Target, a metallophosphoesterase from Mesorhizobium: MFFKPPVPATEYDVDTDCYSWDWGGLHLVQTHRFAGDTGHGAVSSLPWLKQDLATYAADGRPVILFQHYGWDTFSVERWDPAKRTYDDDGAGAPHWWSEADRQAMLAALKGYNVIAIFHGHQHEVPLIYKSDGLDLFKPKAAYMGGFALVRVTGDGMDVVLGEAAGDRGGVKFTSAFSKSLSL

Starting binder, a nanobody, with residues numbered straight along the chain: QVQLQESGGGLVQAGGSLRLSCAVSGSGTISLFDDWYRQAPGKQRELVASLLLDLRARYADSVKGRFTITRDNAKNTVYLQMNSLKPEDTAVYYCHAIVFVEGETVQLSHYWGQGTQVTVSS

Predicted structure:
Amino acid sequence: MFFKPPVPATEYDVDTDCYSWDWGGLHLVQTHRFAGDTGHGAVSSLPWLKQDLATYAADGRPVILFQHYGWDTFSVERWDPAKRTYDDDGAGAPHWWSEADRQAMLAALKGYNVIAIFHGHQHEVPLIYKSDGLDLFKPKAAYMGGFALVRVTGDGMDVVLGEAAGDRGGVKFTSAFSKSLSL
Amino acid sequence: QVQLQESGGGLVQAGGSLRLSCAVSGSGTISLFDDWYRQAPGKQRELVASLLLDLRARYADSVKGRFTITRDNAKNTVYLQMNSLKPEDTAVYYCHAIVFVEGETVQLSHYWGQGTQVTVSS
């Protein structure tokens, strides 16, 4: 569970605990680790995600996704002894997601106006990157003071990644991204 | 107590140029988003140009190639250079900033100037 919505959820799936909400012409979706995850005995949320997007985003409205895993090296590699990255989370679920799972999610997103995916997983290094036509954003971990600021207007999206600098209240902004949108 | 003050508006012939300035006052501020908007009579206010952290600029299609947004950090001033002006550029131009006030961890504040008239005659 990476983010909380700013308003009550519009749709909530009791079998997967995934949810979505609408805000200012955006459709926003929380898929936890990733859509289709069956770790820890979870039910795959891919059927729910497909139905949710077909219900709320078929009109071409912008979609923003929130999940824990991304397409960065840390999310897609099984084990890295040099970096001391574990194969699982200590509770029997992997710290990575397979190419098959990534491809299933990309297929579910095809045809929708996905303007951003925000994710976590790797704690220390903020990232702004592109993979498979997606714009991806990974702030520094929240417990380390990381955050993202997002502005969506009628013609564009702006993203700033920042971090708090300890107890003194200082804030540092490290990365910026902008693109035009057709809304 | 951040304040935005526009200047540089006026009357200009089509094809001419103007430079608008927006001075930002208030100590301990960091501008995250610096924008110029405009509002013509009978129309909704529209975004003309936006500058994100002095790093990236975006422009409305109607002004691309003619207008340039810049920032002078030493003077804490945002500029809009407007070239090849057309009568349809006639509007009140407003500067807008989203500002982080030092000493506050999650508070972002929006500030607007009072506006400056630009009139382009044919």

None of the binders discussed here has been made or tested; their structures and their binding effects alike are computed predictions.

## Design 1: positions 50 and 108

The first design combines two swaps: Ser50 to Glu in CDR2, and Leu108 to Phe in CDR3. In the parent sequence, Ser50 hydrogen-bonds to the target's Arg151, and Leu108 rests against the target's Leu149. What happens when both change together?

Computed binding goes down, and the parent sequence stays as it was. The new interface is modelled too uncertainly to read contacts from it. Glu50 could in principle attract Arg151, so charge alone does not account for the drop. A plausible factor is size, since both new side chains are bulkier than the old ones.

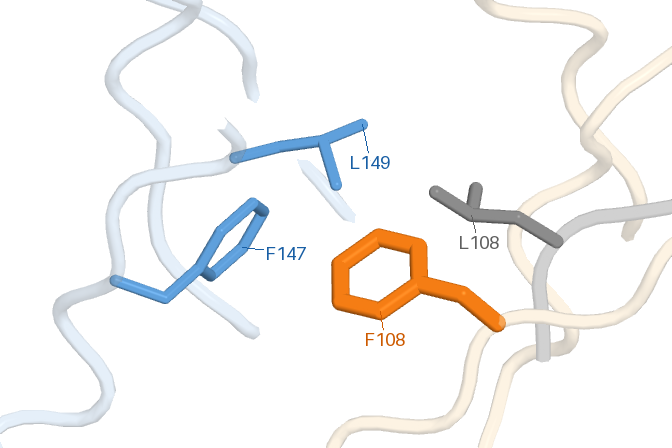
Close-up of the Leu108 to Phe swap, with the old side chain in gray, the new one in orange and the target's Phe147 and Leu149 in blue. Each close-up shows one of several predicted models, with close polar atoms joined by dashes; the description keeps to bonds found in a majority of the models.

## Design 2: position 100

Phe100, in CDR3, packs against Val171 and Phe173 on the target. A single swap, Phe100 to Val, trims that aromatic ring to a small branched side chain. Does the interface notice?

Hardly: computed binding stays about level, and the swap is not carried forward. Val100's own contacts cannot be read with confidence. Valine is smaller but still nonpolar, which may be enough beside two nonpolar target residues.

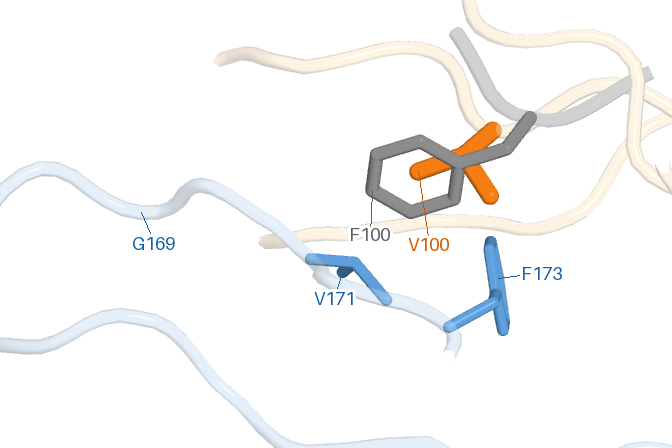
Close-up of the Phe100 to Val swap, with the target's Gly169, Val171 and Phe173.

## Design 3: positions 53 and 55

Two CDR2 swaps come next: Leu53 to Phe and Leu55 to Arg. Leu53 packs on the target's Val160 and Phe173, while Leu55 only grazes Ala176. Is a larger ring plus a new positive charge a good trade?

With this pair, computed binding goes up, and both swaps join the parent sequence. Phe53 keeps its two partners and adds Ala176, while Arg55 finds no lasting contact. Neighboring Leu52 gives up its packing on Val160 and Ala176. The broader nonpolar surface of Phe53 may help, but the two swaps were not tested apart.

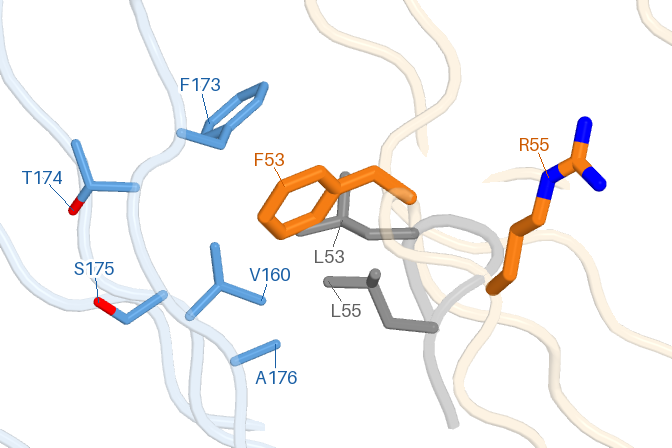
Close-up of the Leu53 to Phe and Leu55 to Arg swaps, with the target's Val160, Phe173, Thr174, Ser175 and Ala176.

## Design 4: positions 33 and 35

In CDR1, Phe33 packs on the target's Arg151, Asp158 and Val160, and Asp35 forms a salt bridge with Arg151. This design makes the swaps Phe33 to Val and Asp35 to Asn. How much do a smaller side chain and a lost charge matter?

Computed binding goes down by a large margin, so the parent sequence is unchanged. No reliable contacts can be assigned to either new residue. Asparagine is close to aspartate in size but carries no charge, so losing the attraction to Arg151 is a likely contributor. Val33's share cannot be separated out.

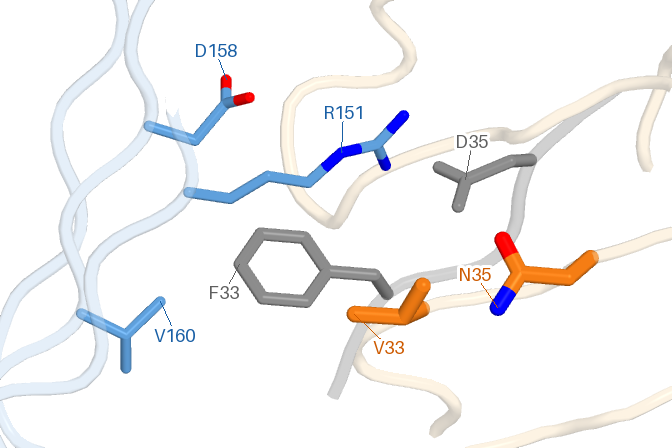
Close-up of the Phe33 to Val and Asp35 to Asn swaps, with the target's Arg151, Asp158 and Val160.

## Design 5: positions 52, 103, 104 and 106

Four swaps arrive together: Leu52 to Ile in CDR2, and Gly103 to Ser, Glu104 to Leu and Val106 to Leu in CDR3. Leu52 packs on the target's Asp158 and Val106 on Val171; Gly103 and Glu104 have no lasting contact. Which way does the total move?

Up: computed binding improves, and all four swaps are carried forward. Ile52 keeps Asp158 and adds Ala176 and Ser178, while Leu106 only grazes Val171. Elsewhere, Arg55 now hydrogen-bonds to the backbone of Thr174, Leu47 reaches Asp155 and Arg56 packs on Ala176. There are losses too, including Ser50's hydrogen bond to Arg151 and Arg58's salt bridge with Asp155. The added packing around Ile52 may explain part of the gain, though no single swap can claim it.

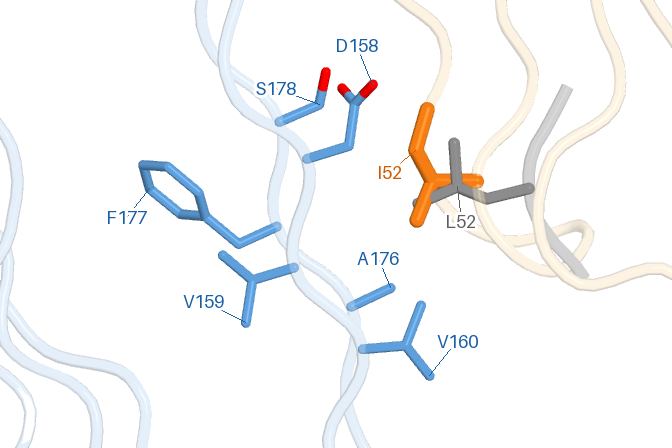
Close-up of the Leu52 to Ile swap, with the target's Asp158, Val159, Val160, Ala176, Phe177 and Ser178.

## Design 6: positions 33, 53, 56 and 106

The swaps here are Phe33 to Glu, Phe53 to Tyr, Arg56 to Phe and Leu106 to Phe. Before them, Phe33 packs on the target's Arg151, Asp158 and Val160, Phe53 on Val160 and Phe173, and Arg56 on Ala176, with Leu106 just touching Val171. Can three aromatic rings make up for a new negative charge?

They do not: computed binding goes down sharply, and the parent sequence stands. The new contacts are too uncertain to describe. Glu33 would bring a negative charge near the target's Asp158, a likely source of repulsion, but the other three swaps may share the blame.

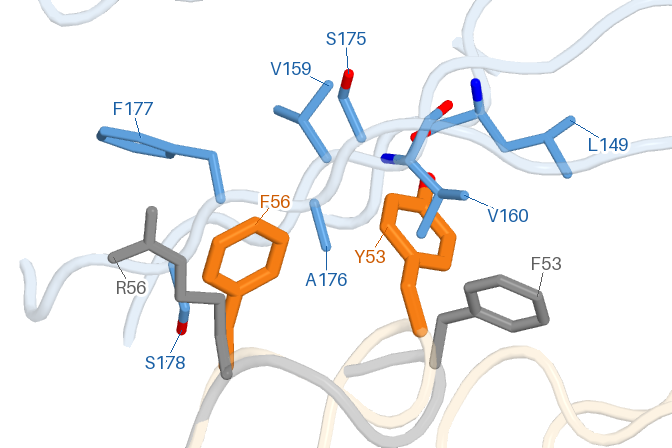
Close-up of the Phe53 to Tyr and Arg56 to Phe swaps, laid onto the earlier design's pose, with the target's Leu149, Val159, Val160, Ser175, Ala176, Phe177 and Ser178.

## Design 7: positions 35 and 50

Asp35 is still in its salt bridge with the target's Arg151, and Ser50 now makes only slight contact with that same arginine. The swaps are Asp35 to Thr and Ser50 to Val. Can Arg151 do without a charged partner?

Apparently not in this combination, for computed binding goes down a great deal and neither swap is kept. The modelled interface is too unsure to show what replaces the old contacts. Threonine has no charge to offer Arg151, which is the simplest explanation, though Val50 changes at the same time.

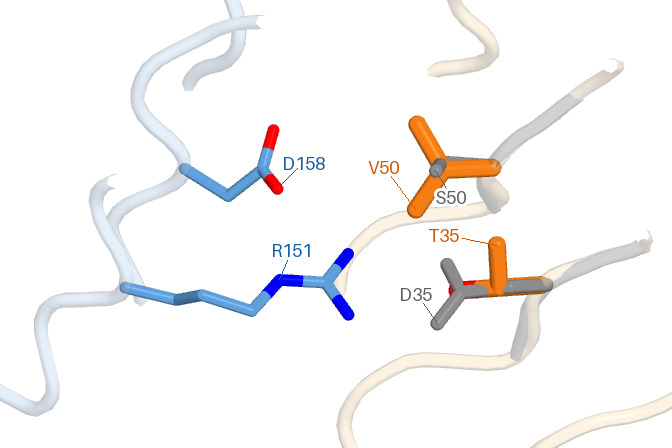
Close-up of the Asp35 to Thr and Ser50 to Val swaps, laid onto the earlier design's pose, with the target's Arg151 and Asp158.

## Design 8: position 58

Arg58, in CDR2, is the busiest residue on the binder. It forms a salt bridge with the target's Asp158, hydrogen-bonds to Ser178 and to the backbone of Asp155, and packs on Gly156, Lys179 and Ser180, all despite lying near the like-charged Arg151. One swap, Arg58 to Lys, keeps the positive charge. Is the charge enough?

Computed binding goes down steeply, and Arg58 stays in the parent sequence. Because this swap is alone, the drop belongs to it. Lys58's contacts are not reliably placed, but lysine can form fewer hydrogen bonds than arginine, which probably costs it here.

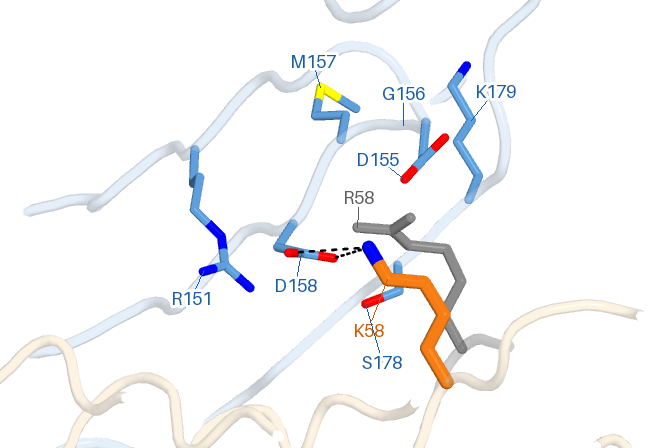
Close-up of the Arg58 to Lys swap, with the target's Arg151, Asp155, Gly156, Met157, Asp158, Ser178 and Lys179.

## Design 9: positions 58 and 106

Arg58, with the same set of contacts, is now the subject of a swap to Thr. Alongside it comes Leu106 to Ile, at a position that barely meets the target's Val171. What does a short, uncharged residue do at position 58?

Again computed binding goes down by a wide margin, leaving the parent sequence as it was. Neither new side chain has a trustworthy placement. Threonine lacks the positive charge that pairs with Asp158, a likely reason for the fall, while the effect of Ile106 remains unknown.

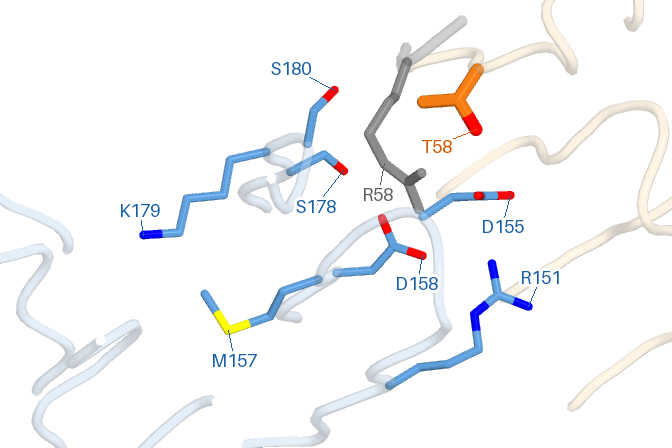
Close-up of the Arg58 to Thr swap, with the target's Arg151, Asp155, Met157, Asp158, Ser178, Lys179 and Ser180.

## Design 10: positions 55 and 58

This design reverses two charges in CDR2: Arg55 to Glu and Arg58 to Glu. Arg55 hydrogen-bonds to the backbone of the target's Thr174 and packs on Ala176; Arg58 keeps the network already described. Would negative charges be welcome here?

Computed binding goes down heavily, and both arginines remain. The new contacts cannot be resolved. Glu58 would face Asp155 and Asp158 with a matching negative charge, so repulsion is a reasonable inference, with Glu55's part left open.

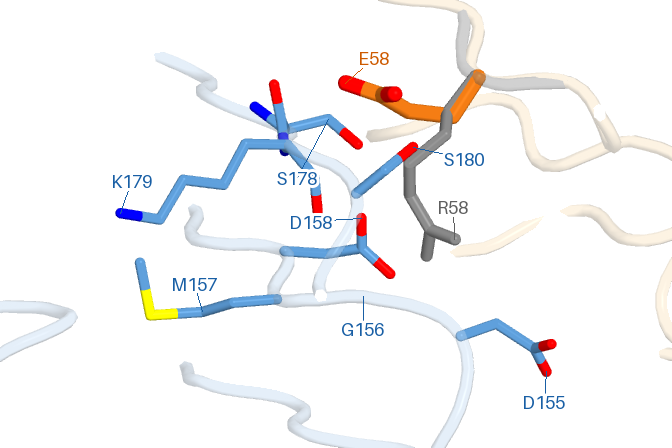
Close-up of the Arg58 to Glu swap, laid onto the earlier design's pose, with the target's Asp155, Gly156, Met157, Asp158, Ser178, Lys179 and Ser180.

## Design 11: positions 32, 33, 53 and 98

Four swaps are made: Leu32 to Ile, Phe33 to Tyr, Phe53 to Leu and Ile98 to Thr. Leu32 packs on the target's Phe173, Phe33 on Arg151, Asp158 and Val160, and Phe53 on Val160 and Phe173; Ile98 makes only slight contact with Arg151. Do four changes add up to a visible shift?

They leave computed binding about where it was, and none is carried forward. Ile32, Leu53 and Thr98 keep their predecessors' contacts, while Tyr33 loses only Val160. Ser50 regains its hydrogen bond to Arg151, but Ile52 loses Ser178. The likely reason for so little change is that most of the replacements resemble the originals in size or polarity.

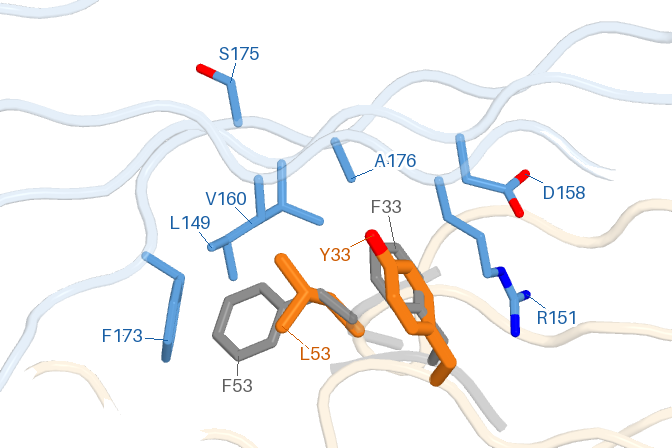
Close-up of the Phe33 to Tyr and Phe53 to Leu swaps, with the target's Leu149, Arg151, Asp158, Val160, Phe173, Ser175 and Ala176.

## Design 12: position 56

Arg56, in CDR2, packs on the target's Ala176. A single swap, Arg56 to Ala, removes most of the side chain and its charge. Is anything missed?

On the contrary, computed binding goes up, and Ala56 enters the parent sequence. As the only swap, it earns the credit. Ala56 packs on both Ala176 and Phe177, and Arg58 picks up packing on Asp155 and Ser178 while losing Ser180. A small nonpolar side chain probably suits this nonpolar spot better than a long charged one.

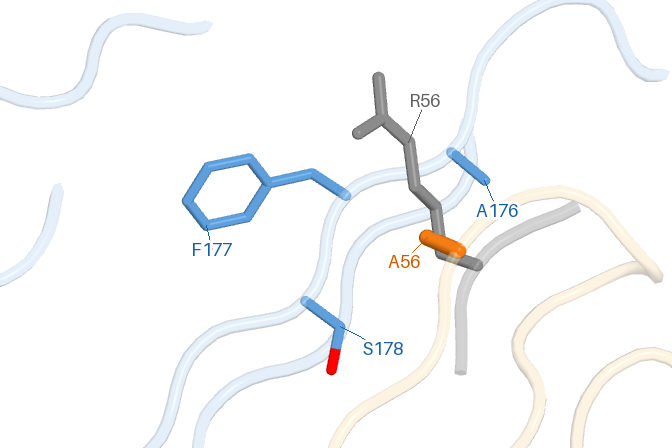
Close-up of the Arg56 to Ala swap, with the target's Ala176, Phe177 and Ser178.

## Design 13: positions 56 and 59

Ala56, now packed on the target's Ala176 and Phe177, is swapped to Pro. Nearby Tyr59, which just brushes Ser180, is swapped to Ala. Does another small nonpolar residue serve as well at position 56?

Not in this pairing: computed binding goes down, and the parent sequence is kept. Neither new residue holds a lasting contact. Arg55 also loses its hydrogen bond to Thr174, and Arg58 loses those to Asp155 and Ser178. Proline's rigidity may disturb the loop, but the loss of Tyr59 could contribute.

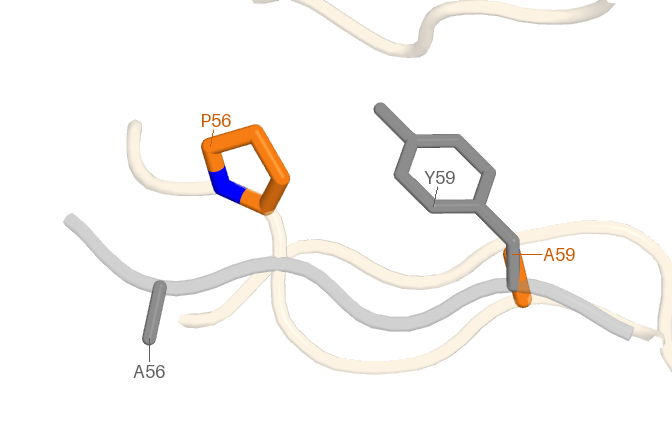
Close-up of the Ala56 to Pro and Tyr59 to Ala swaps, with the old binder laid onto the new pose and no target residue close enough to be drawn.

## Design 14: positions 52, 96, 98 and 104

Ile52 packs on the target's Asp158, Ala176 and Ser178. His96 and Ile98 make only marginal contact with Arg151, and Leu104 has no steady partner. The swaps are Ile52 to Leu, His96 to Phe, Ile98 to Pro and Leu104 to Gly. How much can CDR3 change when it touches so little?

Computed binding goes down by a large amount, and all four swaps are dropped. With no dependable view of the new interface, the contacts do not explain the result or show which swap matters most.

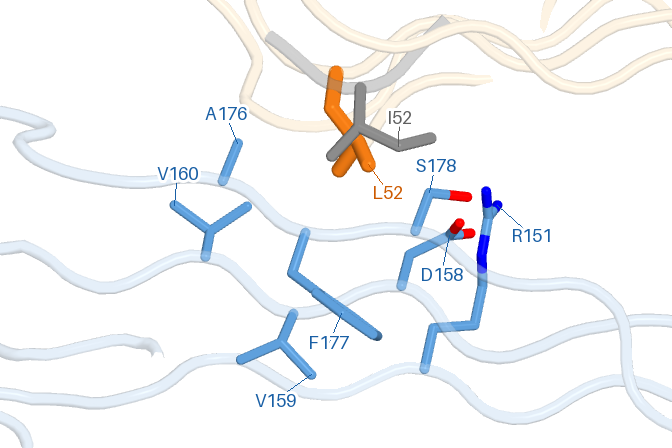
Close-up of the Ile52 to Leu swap, with the target's Arg151, Asp158, Val159, Val160, Ala176, Phe177 and Ser178.

## Design 15: positions 33, 35, 55 and 59

The swaps are Phe33 to Trp, Asp35 to Thr, Arg55 to Lys and Tyr59 to Gly. Phe33 packs on the target's Arg151, Asp158 and Val160; Asp35 has its salt bridge with Arg151; Arg55 hydrogen-bonds to the backbone of Thr174 and packs on it; Tyr59 lightly touches Ser180. Can a bigger ring at position 33 carry the rest?

Computed binding goes down markedly, and the parent sequence holds. Trp33 actually keeps all its predecessor's contacts and adds a hydrogen bond to Asp158. But Thr35 barely meets Arg151, Lys55 and Gly59 hold nothing, and Ala56 loses its packing. The lost charge pairing at position 35 is a likely factor among several.

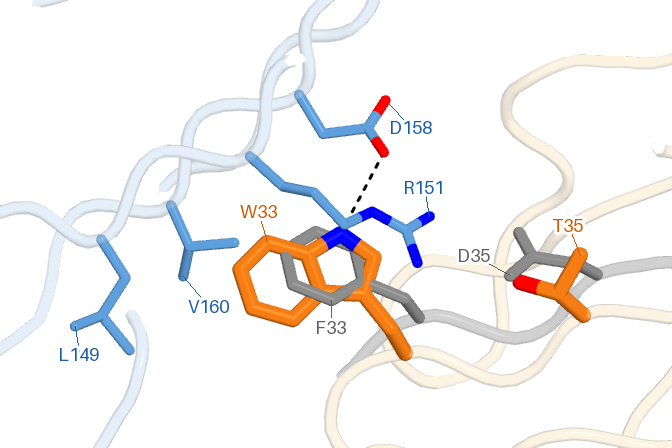
Close-up of the Phe33 to Trp and Asp35 to Thr swaps, with the target's Leu149, Arg151, Asp158 and Val160.

## Design 16: positions 34 and 100

Phe100 to Val returns, this time with Asp34 to Glu in CDR1. Phe100 packs on the target's Val171 and Phe173, and Asp34 touches nothing steadily. Does the new setting alter the result?

It does: computed binding goes up, and both swaps are carried forward. Val100 keeps Phe173 but not Val171, Glu34 still has no steady contact, and Leu106 gains packing on Leu149. Perhaps the smaller Val100 leaves Leu106 more room, but the contacts do not settle how much Glu34 adds.

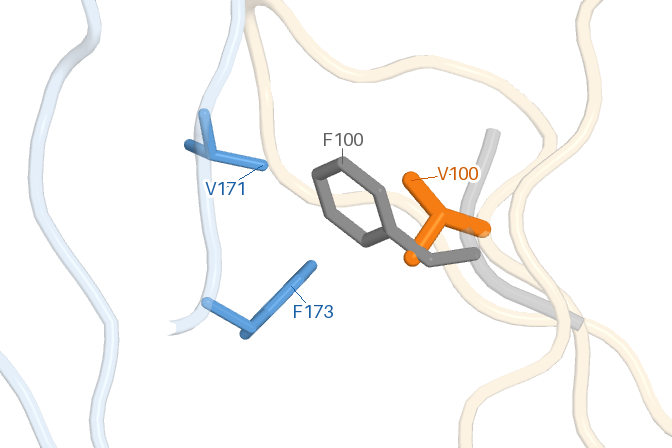
Close-up of the Phe100 to Val swap, with the target's Val171 and Phe173.

## Design 17: position 102

Glu102, in CDR3, has no steady contact with the target. One swap, Glu102 to Asn, removes its negative charge. Does a residue outside the contact area matter?

Computed binding remains about level, so the parent sequence does not change. Asn102 makes no lasting contact either, which fits the lack of effect.

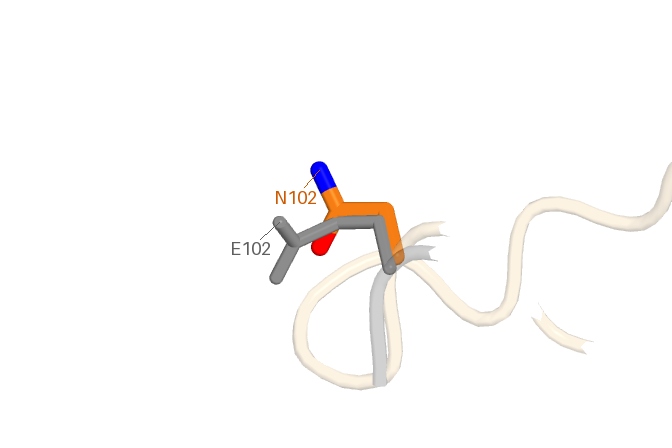
Close-up of the Glu102 to Asn swap, with no target residue close enough to be drawn.

## The overall best

The best design is the parent sequence left by design 16. Its computed binding is far above that of the starting binder, and its modelled interface is moderately confident.

Best design: QVQLQESGGGLVQAGGSLRLSCAVSGSGTISLFEDWYRQAPGKQRELVASLIFDRAARYADSVKGRFTITRDNAKNTVYLQMNSLKPEDTAVYYCHAIVVVESLTLQLSHYWGQGTQVTVSS

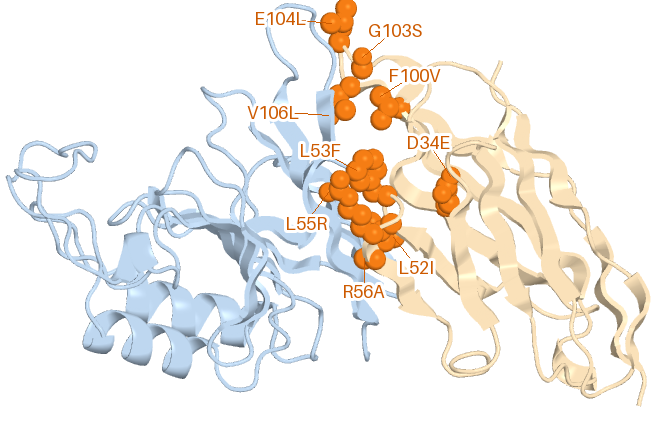
The whole final complex, with the target in pale blue, the binder in pale orange and the side chains that differ from the start as orange spheres.

## What does this target want from a binder?

The predictions favor a charged center framed by nonpolar packing. Arg58 is the clearest requirement: lysine alone is predicted to cost a great deal, and threonine and glutamate also appear in designs that fall far. Asp35, paired with the target's Arg151, looks similarly valuable, since each design with asparagine or threonine there drops sharply, though always alongside other swaps.

Around these charges, position 33 favors phenylalanine. Tyrosine appears in a design that stays level, while valine, glutamate and tryptophan appear only in steep declines. Position 53 accepts leucine or phenylalanine, and isoleucine at 52 belongs to a design that improves. Position 56 wants something small and nonpolar, with alanine the tested gain; proline and phenylalanine there both accompany losses. Arg55 is worth keeping for its hydrogen bond to Thr174, although its own contribution was never isolated.

In CDR3, valine serves at position 100 and leucine at 106, near the target's Phe173, Leu149 and Val171. Position 102 seems free to vary. What to avoid, on these predictions, is negative charge near Asp155 and Asp158, loss of the charge facing Arg151, and bulk or rigidity at position 56.